Client: What is the target?

Consultant: It is a protein from Candidatus Sneabacter namystus, annotated as containing a magnesium transporter MgtE intracellular domain. The sequence used may cover only one domain.

Client: Here is the target sequence: MVIGHICVAQGEKSASITSKHEVKLFTQLSDRRKQLNRYEEDIEKKKAFLQAVECNIAKKVEELHELQKCIKKYQDTVQIQEDKKMRSLAKVYEGMNPKRAAQIFNELDLSILVKLVSQMKEVKVAPILSFMELQKAKELSVSLTKKID

And here is the starting design, a 64-residue minibinder: SSSDSSKAAEARAIAAELAIRARRLRKRPVKNKKEKKKLKKKIKFILAMVPGFIKIAERLEKDD

The two are predicted to dock like this:
């Protein structure tokens, strides 16, 4: 800042006092500028850190999605193999005399029976059902219709 | 026996309930061809059980 030396009386004492205030203001402004620069640096470091964390989280989320897909494929494969085993067993009962099949069905645990019957053709189940004990047949029908709903 | 008569009535009630359930499912609106096939299979299964329970009831009635 150029300050005019327009007035001599203002020059010596006035210039000395003004010079001390100008130095003090410059020091204060310089200190504030340094502080603001530190804040900017800190903000940029935090921003870079948060961006790195965000990227790492995005990678982990993608990895979790891929794992979920693998687990679902494995679960589907296991379910298909279990269904094939049950269907093979169901074919044995489908070829059996319905009265004999009903005697076995009366003795089977309900959870196994529901799975087995679910794999049988409906036309083969009806004759077997007619020879089953009423209570067992009732429990089976409730479980099968609940699954259907 | 009176116990067999009561069980026969129960078997006929189950058959009636299954028939009503099948009729209700036939009226259900379905927009998807895949879901329509699944519903058709469900209805066929329910209707196959109806004559089974009727025959149980007839057997219990004959034993009385």
């Amino acid at each position: 800042m150029v300050i005019g030396h327009i007035c001599v009386a203002q020059g010596e004492k006035s210039a000395s006092i003004t010079s001390k205030h100008e130095v003090k203001l410059f020091t204060q402004l310089s200190d504030r500028r340094k502080q603001l620069n530190r804040y900017e640096e800190d903000i940029e470091k935090k921003k870079a850190f948060l961006q790195a964390v965000e990227c790492n989280i995005a990678k982990k989320v993608e990895e979790l999605h891929e794992l979920q897909k693998c687990i679902k494929k494995y679960q589907d494969t296991v379910q298909i193999q279990e269904d094939k085993k049950m269907r093979s067993l169901a074919k044995v009962y489908e070829g059996m005399n319905p009265k004999r099949a009903a005697q076995i069905f009366n003795e089977l645990d309900l959870s196994i029976l529901v799975k087995l019957v679910s794999q049988m053709k409906e036309v083969k189940v009806a004759p077997i059902l007619s020879f089953m004990e009423l209570q067992k047949a009732k429990e089976l029908s409730v479980s099968l219709t609940k699954k259907i709903d | 026996s009176s116990s067999d008569s009561s069980k026969a009535a129960e078997a006929r009630a189950i058959a009636a309930e299954l028939a009503i359930r099948a009729r209700r499912l036939r009226k259900r609106p379905v927009k998807n061809k895949k879901e329509k096939k699944k519903l058709k299979k469900k209805i066929k299964f329910i209707l196959a059980m109806v004559p089974g329970f009727i025959k149980i009831a007839e057997r219990l009635e004959k034993d009385d």

Where does it sit?

Consultant: On a mostly helical surface near the target's C-terminus, from V117 to D149, where nonpolar residues such as L129, L134 and I148 lie among charged ones such as E122 and K138. The binder meets it with two helices. All structures and outcomes here are computed, not measured in the lab. Substitutions are in the binder, and each trial is compared with the parent, the best design so far.

Client: The first trial is E10Q. Does it raise binding?

Consultant: It doesn't; predicted binding is flat. In the binder's first helix, E10 rests against target L134 and forms a salt bridge with K138. Glutamine keeps the L134 contact but gives up the charge pair, which therefore seems to contribute little. The starting design remains the parent.

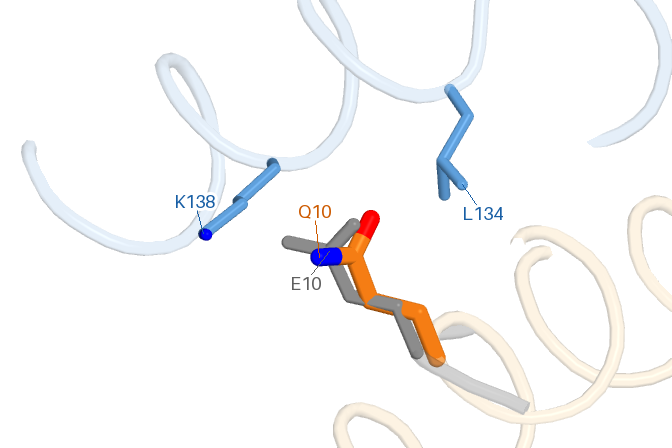
E10Q is shown with target L134 and K138, with the old side chain gray, the new one orange and target residues blue. Throughout, dashed lines are the polar contacts of just the one model drawn; the description keeps to bonds found in a majority of the models.

Client: Which binds more strongly, R59Y or the parent?

Consultant: The parent is predicted to, so it stays. R59, in the second helix, hydrogen-bonds to the backbone of target M132. Tyrosine lies against F131 instead, and that contact apparently cannot replace the bond made by a long, flexible arginine.

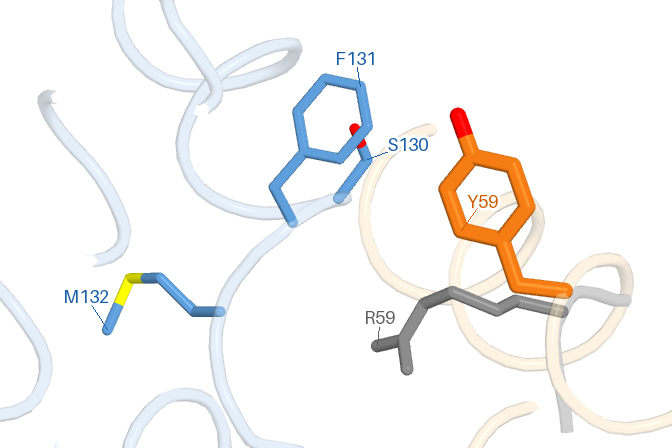
R59Y is shown with target S130, F131 and M132.

Client: Does A11V/R21E/I46L make the binder less effective?

Consultant: Yes, far less in the model, and it is discarded. Binder R21 touches target T145 and pairs with D149, whereas E21 puts a negative charge near that aspartate. V11 and L46 keep their positions' contacts with L134 and I148, but binder K7, E10 and F53 all lose L134. New bonds from binder R28 to D149 and R59 to the S130 backbone do not rescue it. Repulsion is a plausible cause, though the substitutions cannot be separated.

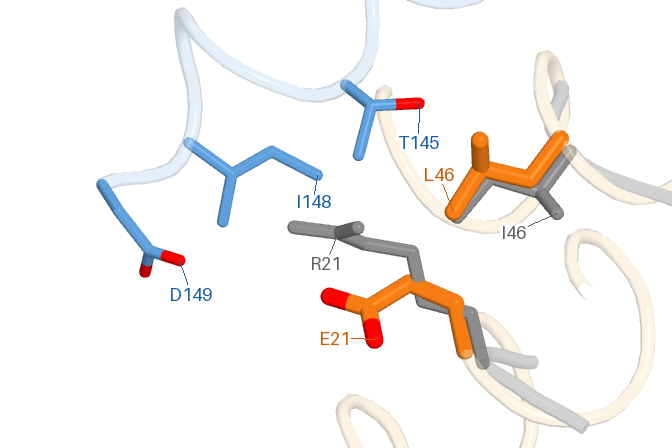
R21E and I46L are shown with target T145, I148 and D149.

Client: Does R21K/I46A/M49L improve the fit to the target?

Consultant: No, computed binding is about the same, and the parent stays. K21 loses the D149 salt bridge and A46 loses I148, each only grazing target T145. L49 preserves methionine's contacts with L129 and S141. Other contacts shift, with binder I56 reaching L129 and R59 releasing M132. Leucine looks acceptable at 49, at least in this combination.

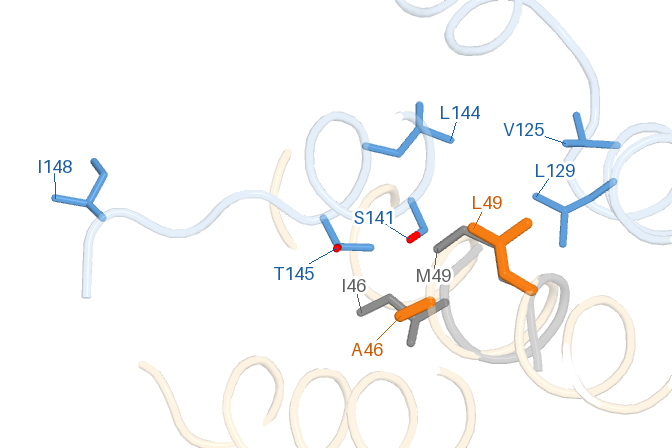
M49L and I46A are shown with target V125, L129, S141, L144, T145 and I148.

Client: Is I14V a gain, a loss or neutral?

Consultant: Neutral, by prediction. Isoleucine and valine both lie against target K138 from the first helix, so the extra carbon seems unnecessary. The parent keeps I14.

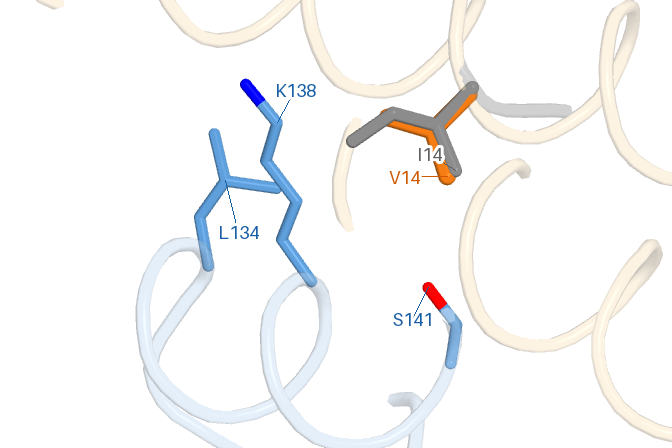
I14V is shown with target L134, K138 and S141.

Client: What does R21F/K41R/K42A do to binding?

Consultant: It enhances predicted binding and becomes the parent. F21 trades the salt bridge for packing against target T145, I148 and D149, while R28, in the binder's loop, now pairs with D149. R41 brushes S118 and M120, where lysine had no stable contact. A42 still touches I148 but loses the hydrogen bond to its backbone. An aromatic ring covering nonpolar I148 could explain the gain, but no substitution can be credited alone.

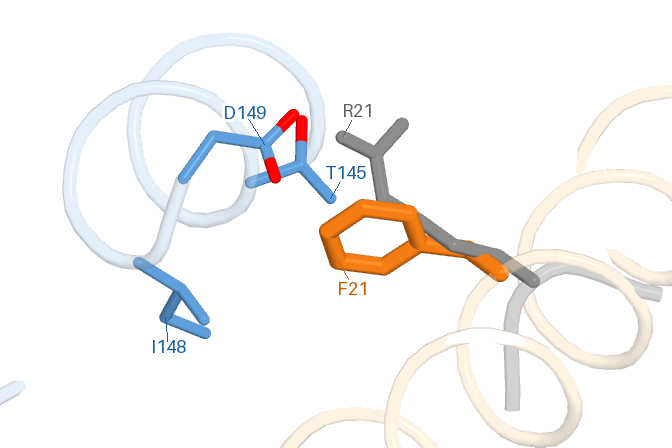
R21F is shown with target T145, I148 and D149.

Client: Does E10Y/L18A/F45A raise binding?

Consultant: It doesn't; it lowers predicted binding sharply, leaving no reliable bound structure. In the parent, which stays, E10 meets target L134 and K138, L18 meets S141, and F45 covers V117, E122 and V125. Shrinking large nonpolar side chains to alanine probably leaves gaps, although the tyrosine may also contribute.

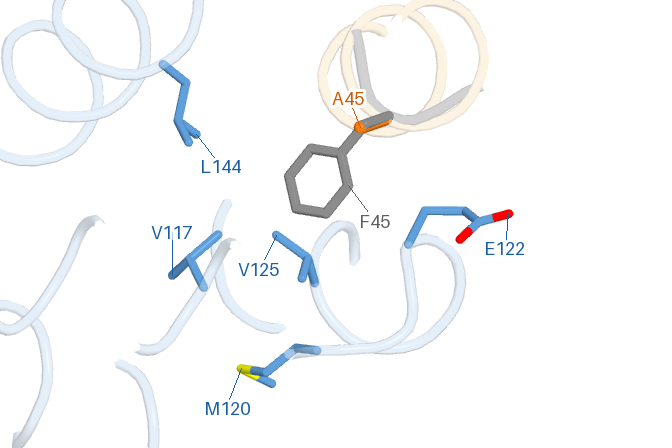
F45A is overlaid on the parent's pose, with target V117, M120, E122, V125 and L144.

Client: How does K44I/A48V/M49S rank against the parent?

Consultant: The parent is expected to bind far more strongly and is kept. Its K44 and A48 flank target E122, and M49 sits among L129, S141 and L144. The variant has no dependable placement. A small polar serine could leave that largely nonpolar patch uncovered, but the branched residues beside E122 are suspects too.

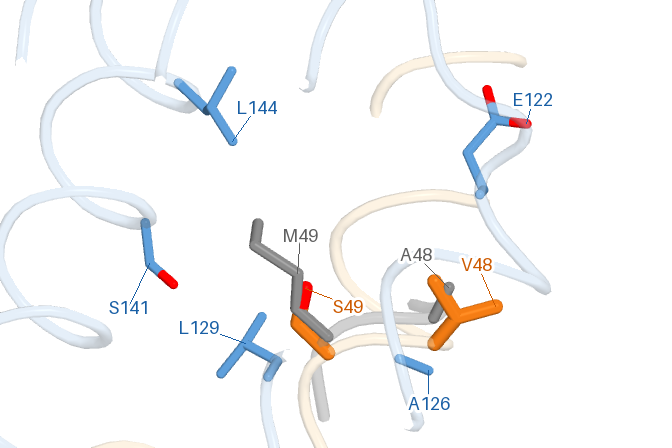
M49S and A48V are shown with target E122, A126, L129, S141 and L144.

Client: Does M49N alone make the binder less effective?

Consultant: Yes, much less, according to the prediction, so M49 stays. The model cannot place this variant with confidence. Asparagine would bring a short polar amide to target L129 and L144, where burying it is likely costly. Together with the tolerated leucine and the serine combination, this suggests that position 49 needs a sizeable nonpolar side chain.

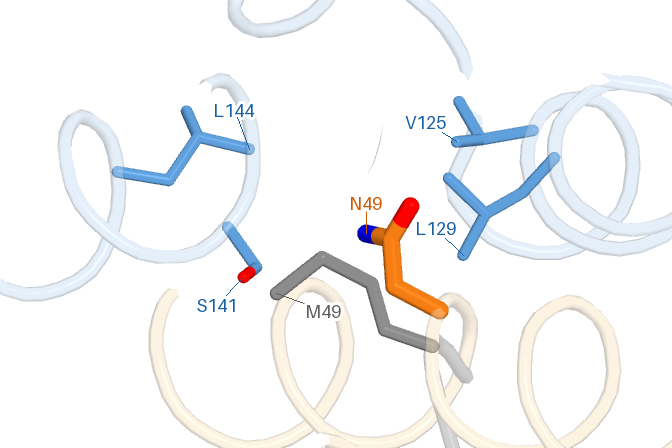
M49N is overlaid on the parent's pose, with target V125, L129, S141 and L144.

Client: Does F53W improve complementarity?

Consultant: No, modelled binding worsens, and F53 is retained. This second-helix residue nestles among target L129, L134, A137, K138 and S141. Tryptophan adds a hydrogen bond to S141 but loses L129, while binder E10, A11 and I56 lose L134. The larger ring may push its neighbors off the target.

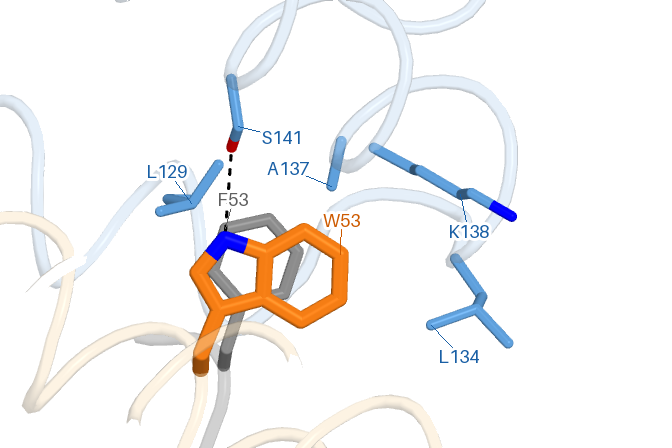
F53W is shown with target L129, L134, A137, K138 and S141.

Client: How would you label K7R/K44R/F45R: gain, loss or neutral?

Consultant: A large predicted loss, with no trustworthy pose, so the parent stands. There, K7 touches target L134, K44 touches E122, and F45 lies on V117, E122 and V125. The lysine replacements preserve charge, whereas R45 would put a new charge against valines. That makes it the likeliest culprit, though it is not tested alone.

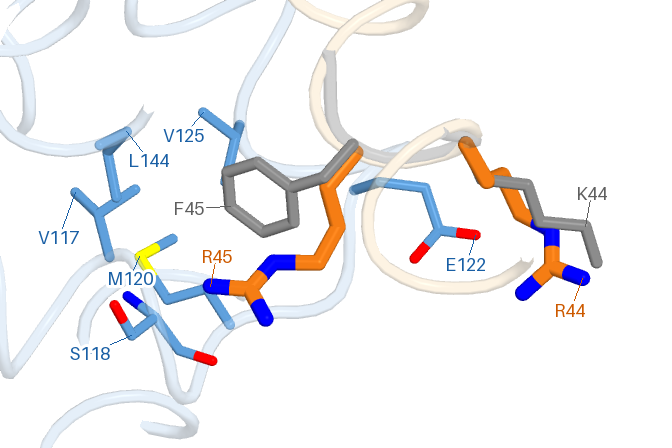
F45R and K44R are overlaid on the parent's pose, with target V117, S118, M120, E122, V125 and L144.

Client: And what does F45L do to binding?

Consultant: It strengthens binding in the model, and this variant is the new parent. Leucine keeps target V117 and V125, leaves E122 and reaches L144. Elsewhere, binder R28 gains a hydrogen bond to the I148 backbone and A11 loses L134. Leucine seems to fit this nonpolar patch better than a flat ring, while retaining bulk that alanine lacks.

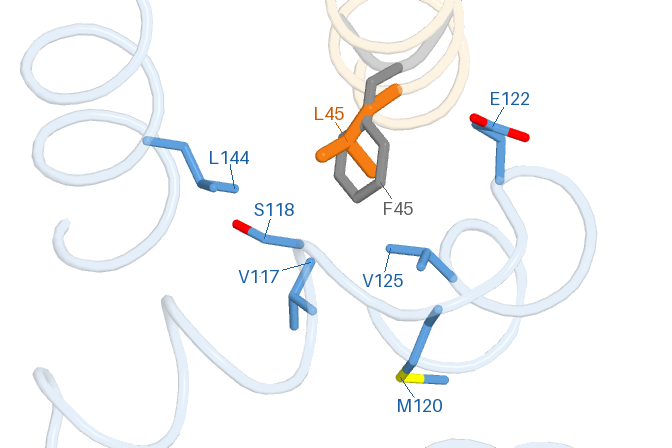
F45L is shown with target V117, S118, M120, E122, V125 and L144.

Client: Does R59Y raise binding in this new parent?

Consultant: It doesn't; computed binding falls steeply, and no convincing complex emerges. Here R59 hydrogen-bonds to the backbone of target S130 and rests against F131. Tyrosine is unfavorable in both parents, which suggests that arginine's reach to the backbone matters, so R59 stays. The contacts do not explain why the penalty is larger now.

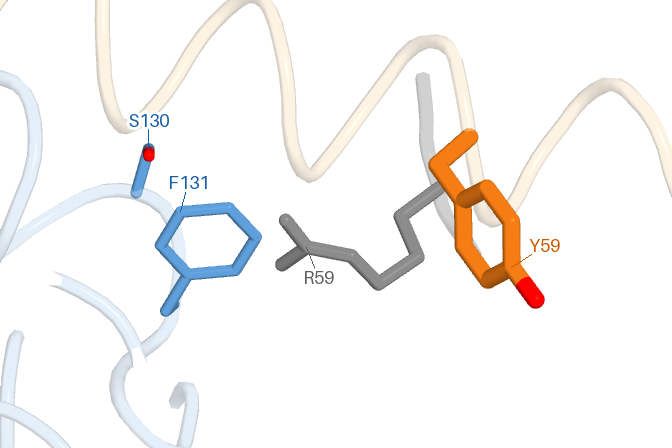
R59Y is overlaid on the parent's pose, with target S130 and F131.

Client: Which is the stronger binder, R28N/I56V/R59E or the parent?

Consultant: The parent, by a wide predicted margin, and it is kept. The variant's position on the target is uncertain. It removes R28, which holds target I148 and D149, and R59, which holds S130 and F131, and it shortens I56 against S130 and L134. Losing polar anchors at both ends of the site may be too much, but their shares are unknown.

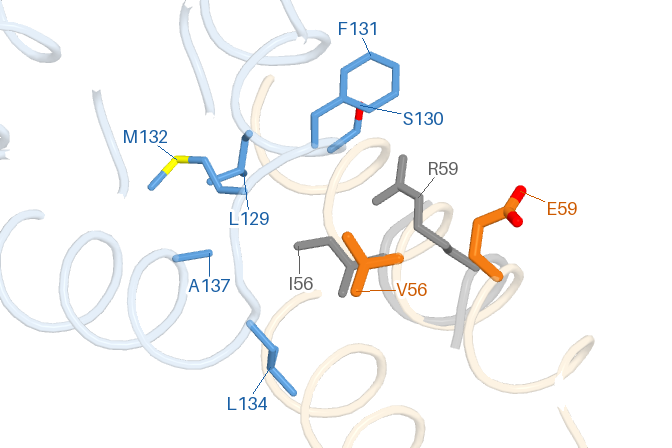
I56V and R59E are overlaid on the parent's pose, with target L129, S130, F131, M132, L134 and A137.

Client: Does F53H make the binder less effective?

Consultant: No, it is predicted to be about equally effective, and the parent keeps F53. Histidine retains target A137 and hydrogen-bonds to S141, but no longer packs against L129, L134 or K138. Binder M49 picks up L140, and R59 gains the M132 backbone while losing F131. These gains may offset the lost packing. Tryptophan bonds to S141 too, so histidine's smaller ring is probably why it is tolerated.

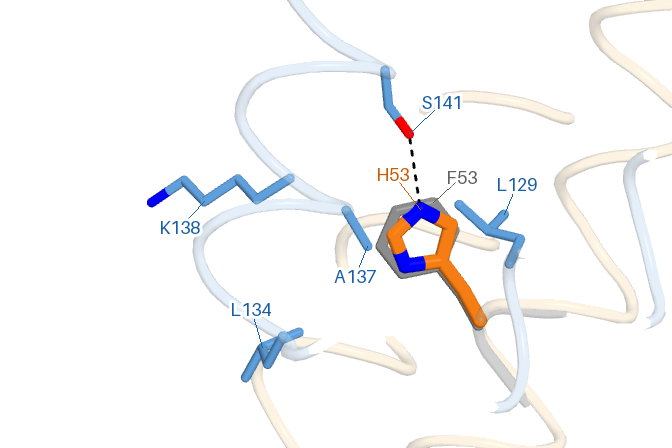
F53H is shown with target L129, L134, A137, K138 and S141.

Client: Does K44R improve the match at the interface?

Consultant: No, expected binding is essentially unchanged, so K44 remains. Arginine keeps the contact with target E122 and adds a salt bridge to it, perhaps too exposed to water to be worth much. This neutral result also casts more suspicion on F45R in the earlier combination.

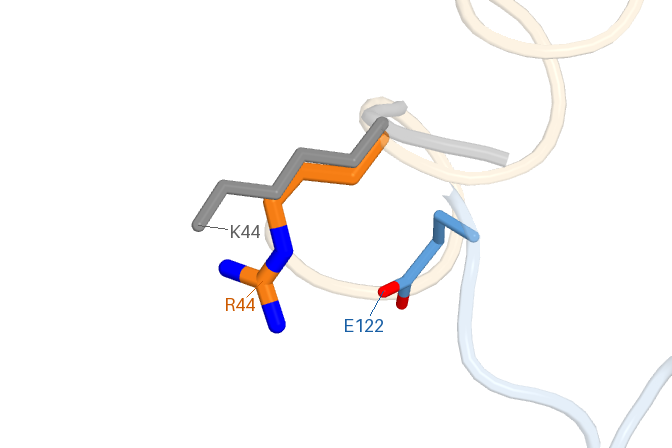
K44R is shown with target E122.

Client: Would you call L45E a gain, a loss or neutral?

Consultant: A heavy loss in the prediction, without a credible bound arrangement. L45, which stays, lies against target V117, V125 and L144. Glutamate would put a negative charge on that greasy surface, near acidic E122. This supports the inference that position 45 needs nonpolar bulk.

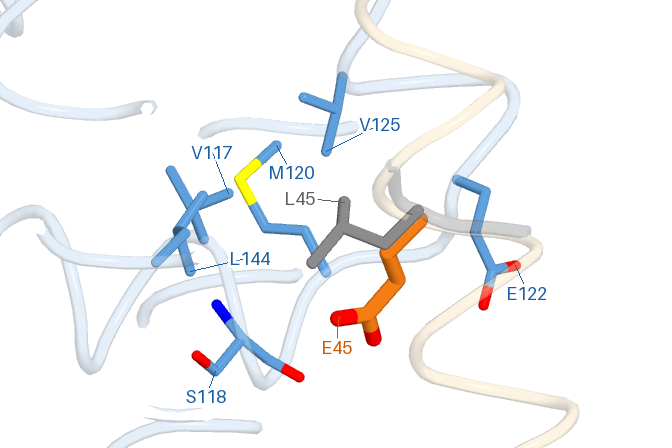
L45E is overlaid on the parent's pose, with target V117, S118, M120, E122, V125 and L144.

Client: How does K7W/I14A/A48L affect binding?

Consultant: It greatly impairs modelled binding and is dropped. In the parent, K7 touches target L134, I14 touches K138, and A48 sits against E122. Larger residues at 7 and 48 could crowd the interface, and alanine could leave a gap at 14. With no reliable structure for the variant, the cause stays open.

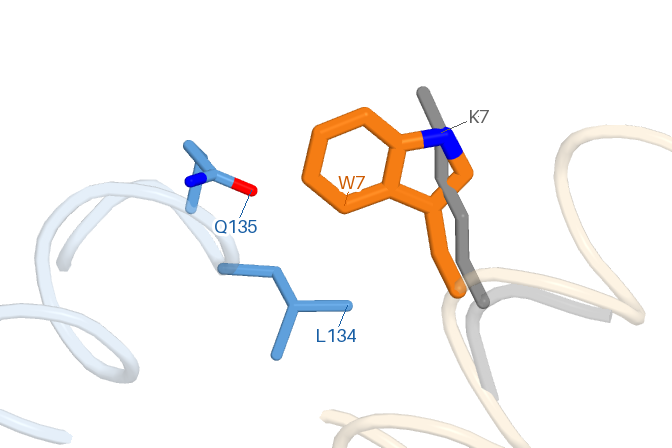
K7W is overlaid on the parent's pose, with target L134 and Q135.

Client: Does K7W/I46L/F53V raise binding?

Consultant: It doesn't; predicted binding drops far below that of the parent, which stays. The model finds no secure placement. The substitutions affect K7 at target L134, I46 at I148, and F53 in the pocket between L129 and S141. Valine may be too short to do a ring's job there, but K7W and I46L each appear in another strongly unfavorable combination, so it cannot take the blame alone.

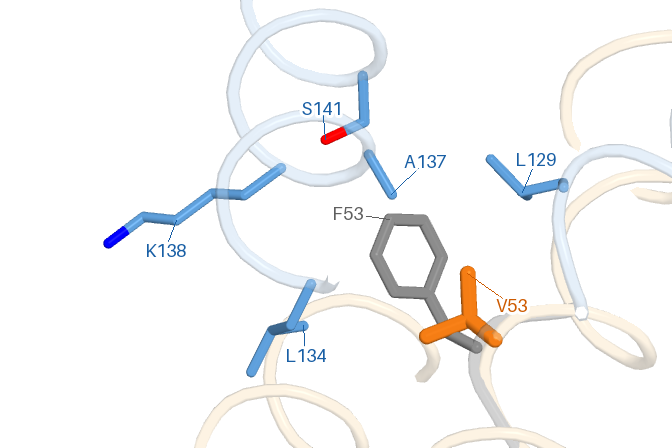
F53V is overlaid on the parent's pose, with target L129, L134, A137, K138 and S141.

Client: Which design is best overall?

Consultant: The one carrying R21F/K41R/K42A/F45L, which is predicted to bind far better than the start, with a confidently modelled interface. In that structure, binder R41 hydrogen-bonds to the backbones of target S118 and M120 and pairs with E122, while binder L25 joins F21 against I148. Its sequence is: SSSDSSKAAEARAIAAELAIFARRLRKRPVKNKKEKKKLKRAIKLILAMVPGFIKIAERLEKDD

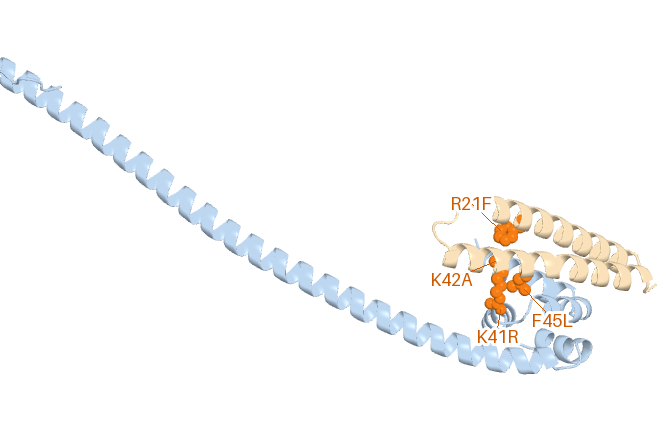
The final complex shows the target in pale blue, the binder in pale orange and the side chains that differ from the start as orange spheres.

Client: So what does this target want from a binder?

Consultant: The predictions favor a nonpolar core along the binder's second helix. That means leucine at 45 against target V117, V125 and L144, and methionine, or possibly leucine, at 49 against L129 and S141. At 53 they favor a modest ring, phenylalanine or histidine, beside A137 and S141.

At the edges, they favor arginine at 59, reaching the target backbone around S130 to M132. They also favor F21, R41 and A42 as a set, with F21 covering target I148 and binder R28 pairing with D149. Conservative changes at binder positions 10, 14 and 44 make little difference, and neither removing the salt bridge at 10 nor adding one at 44 shifts predicted binding appreciably.

They argue against charge at 45, short polar residues at 49, tryptophan at 53 and tyrosine at 59. Less firmly, since the evidence comes from combinations, they disfavor an acid at 21 facing target D149 and side chains larger than alanine at 48 facing E122.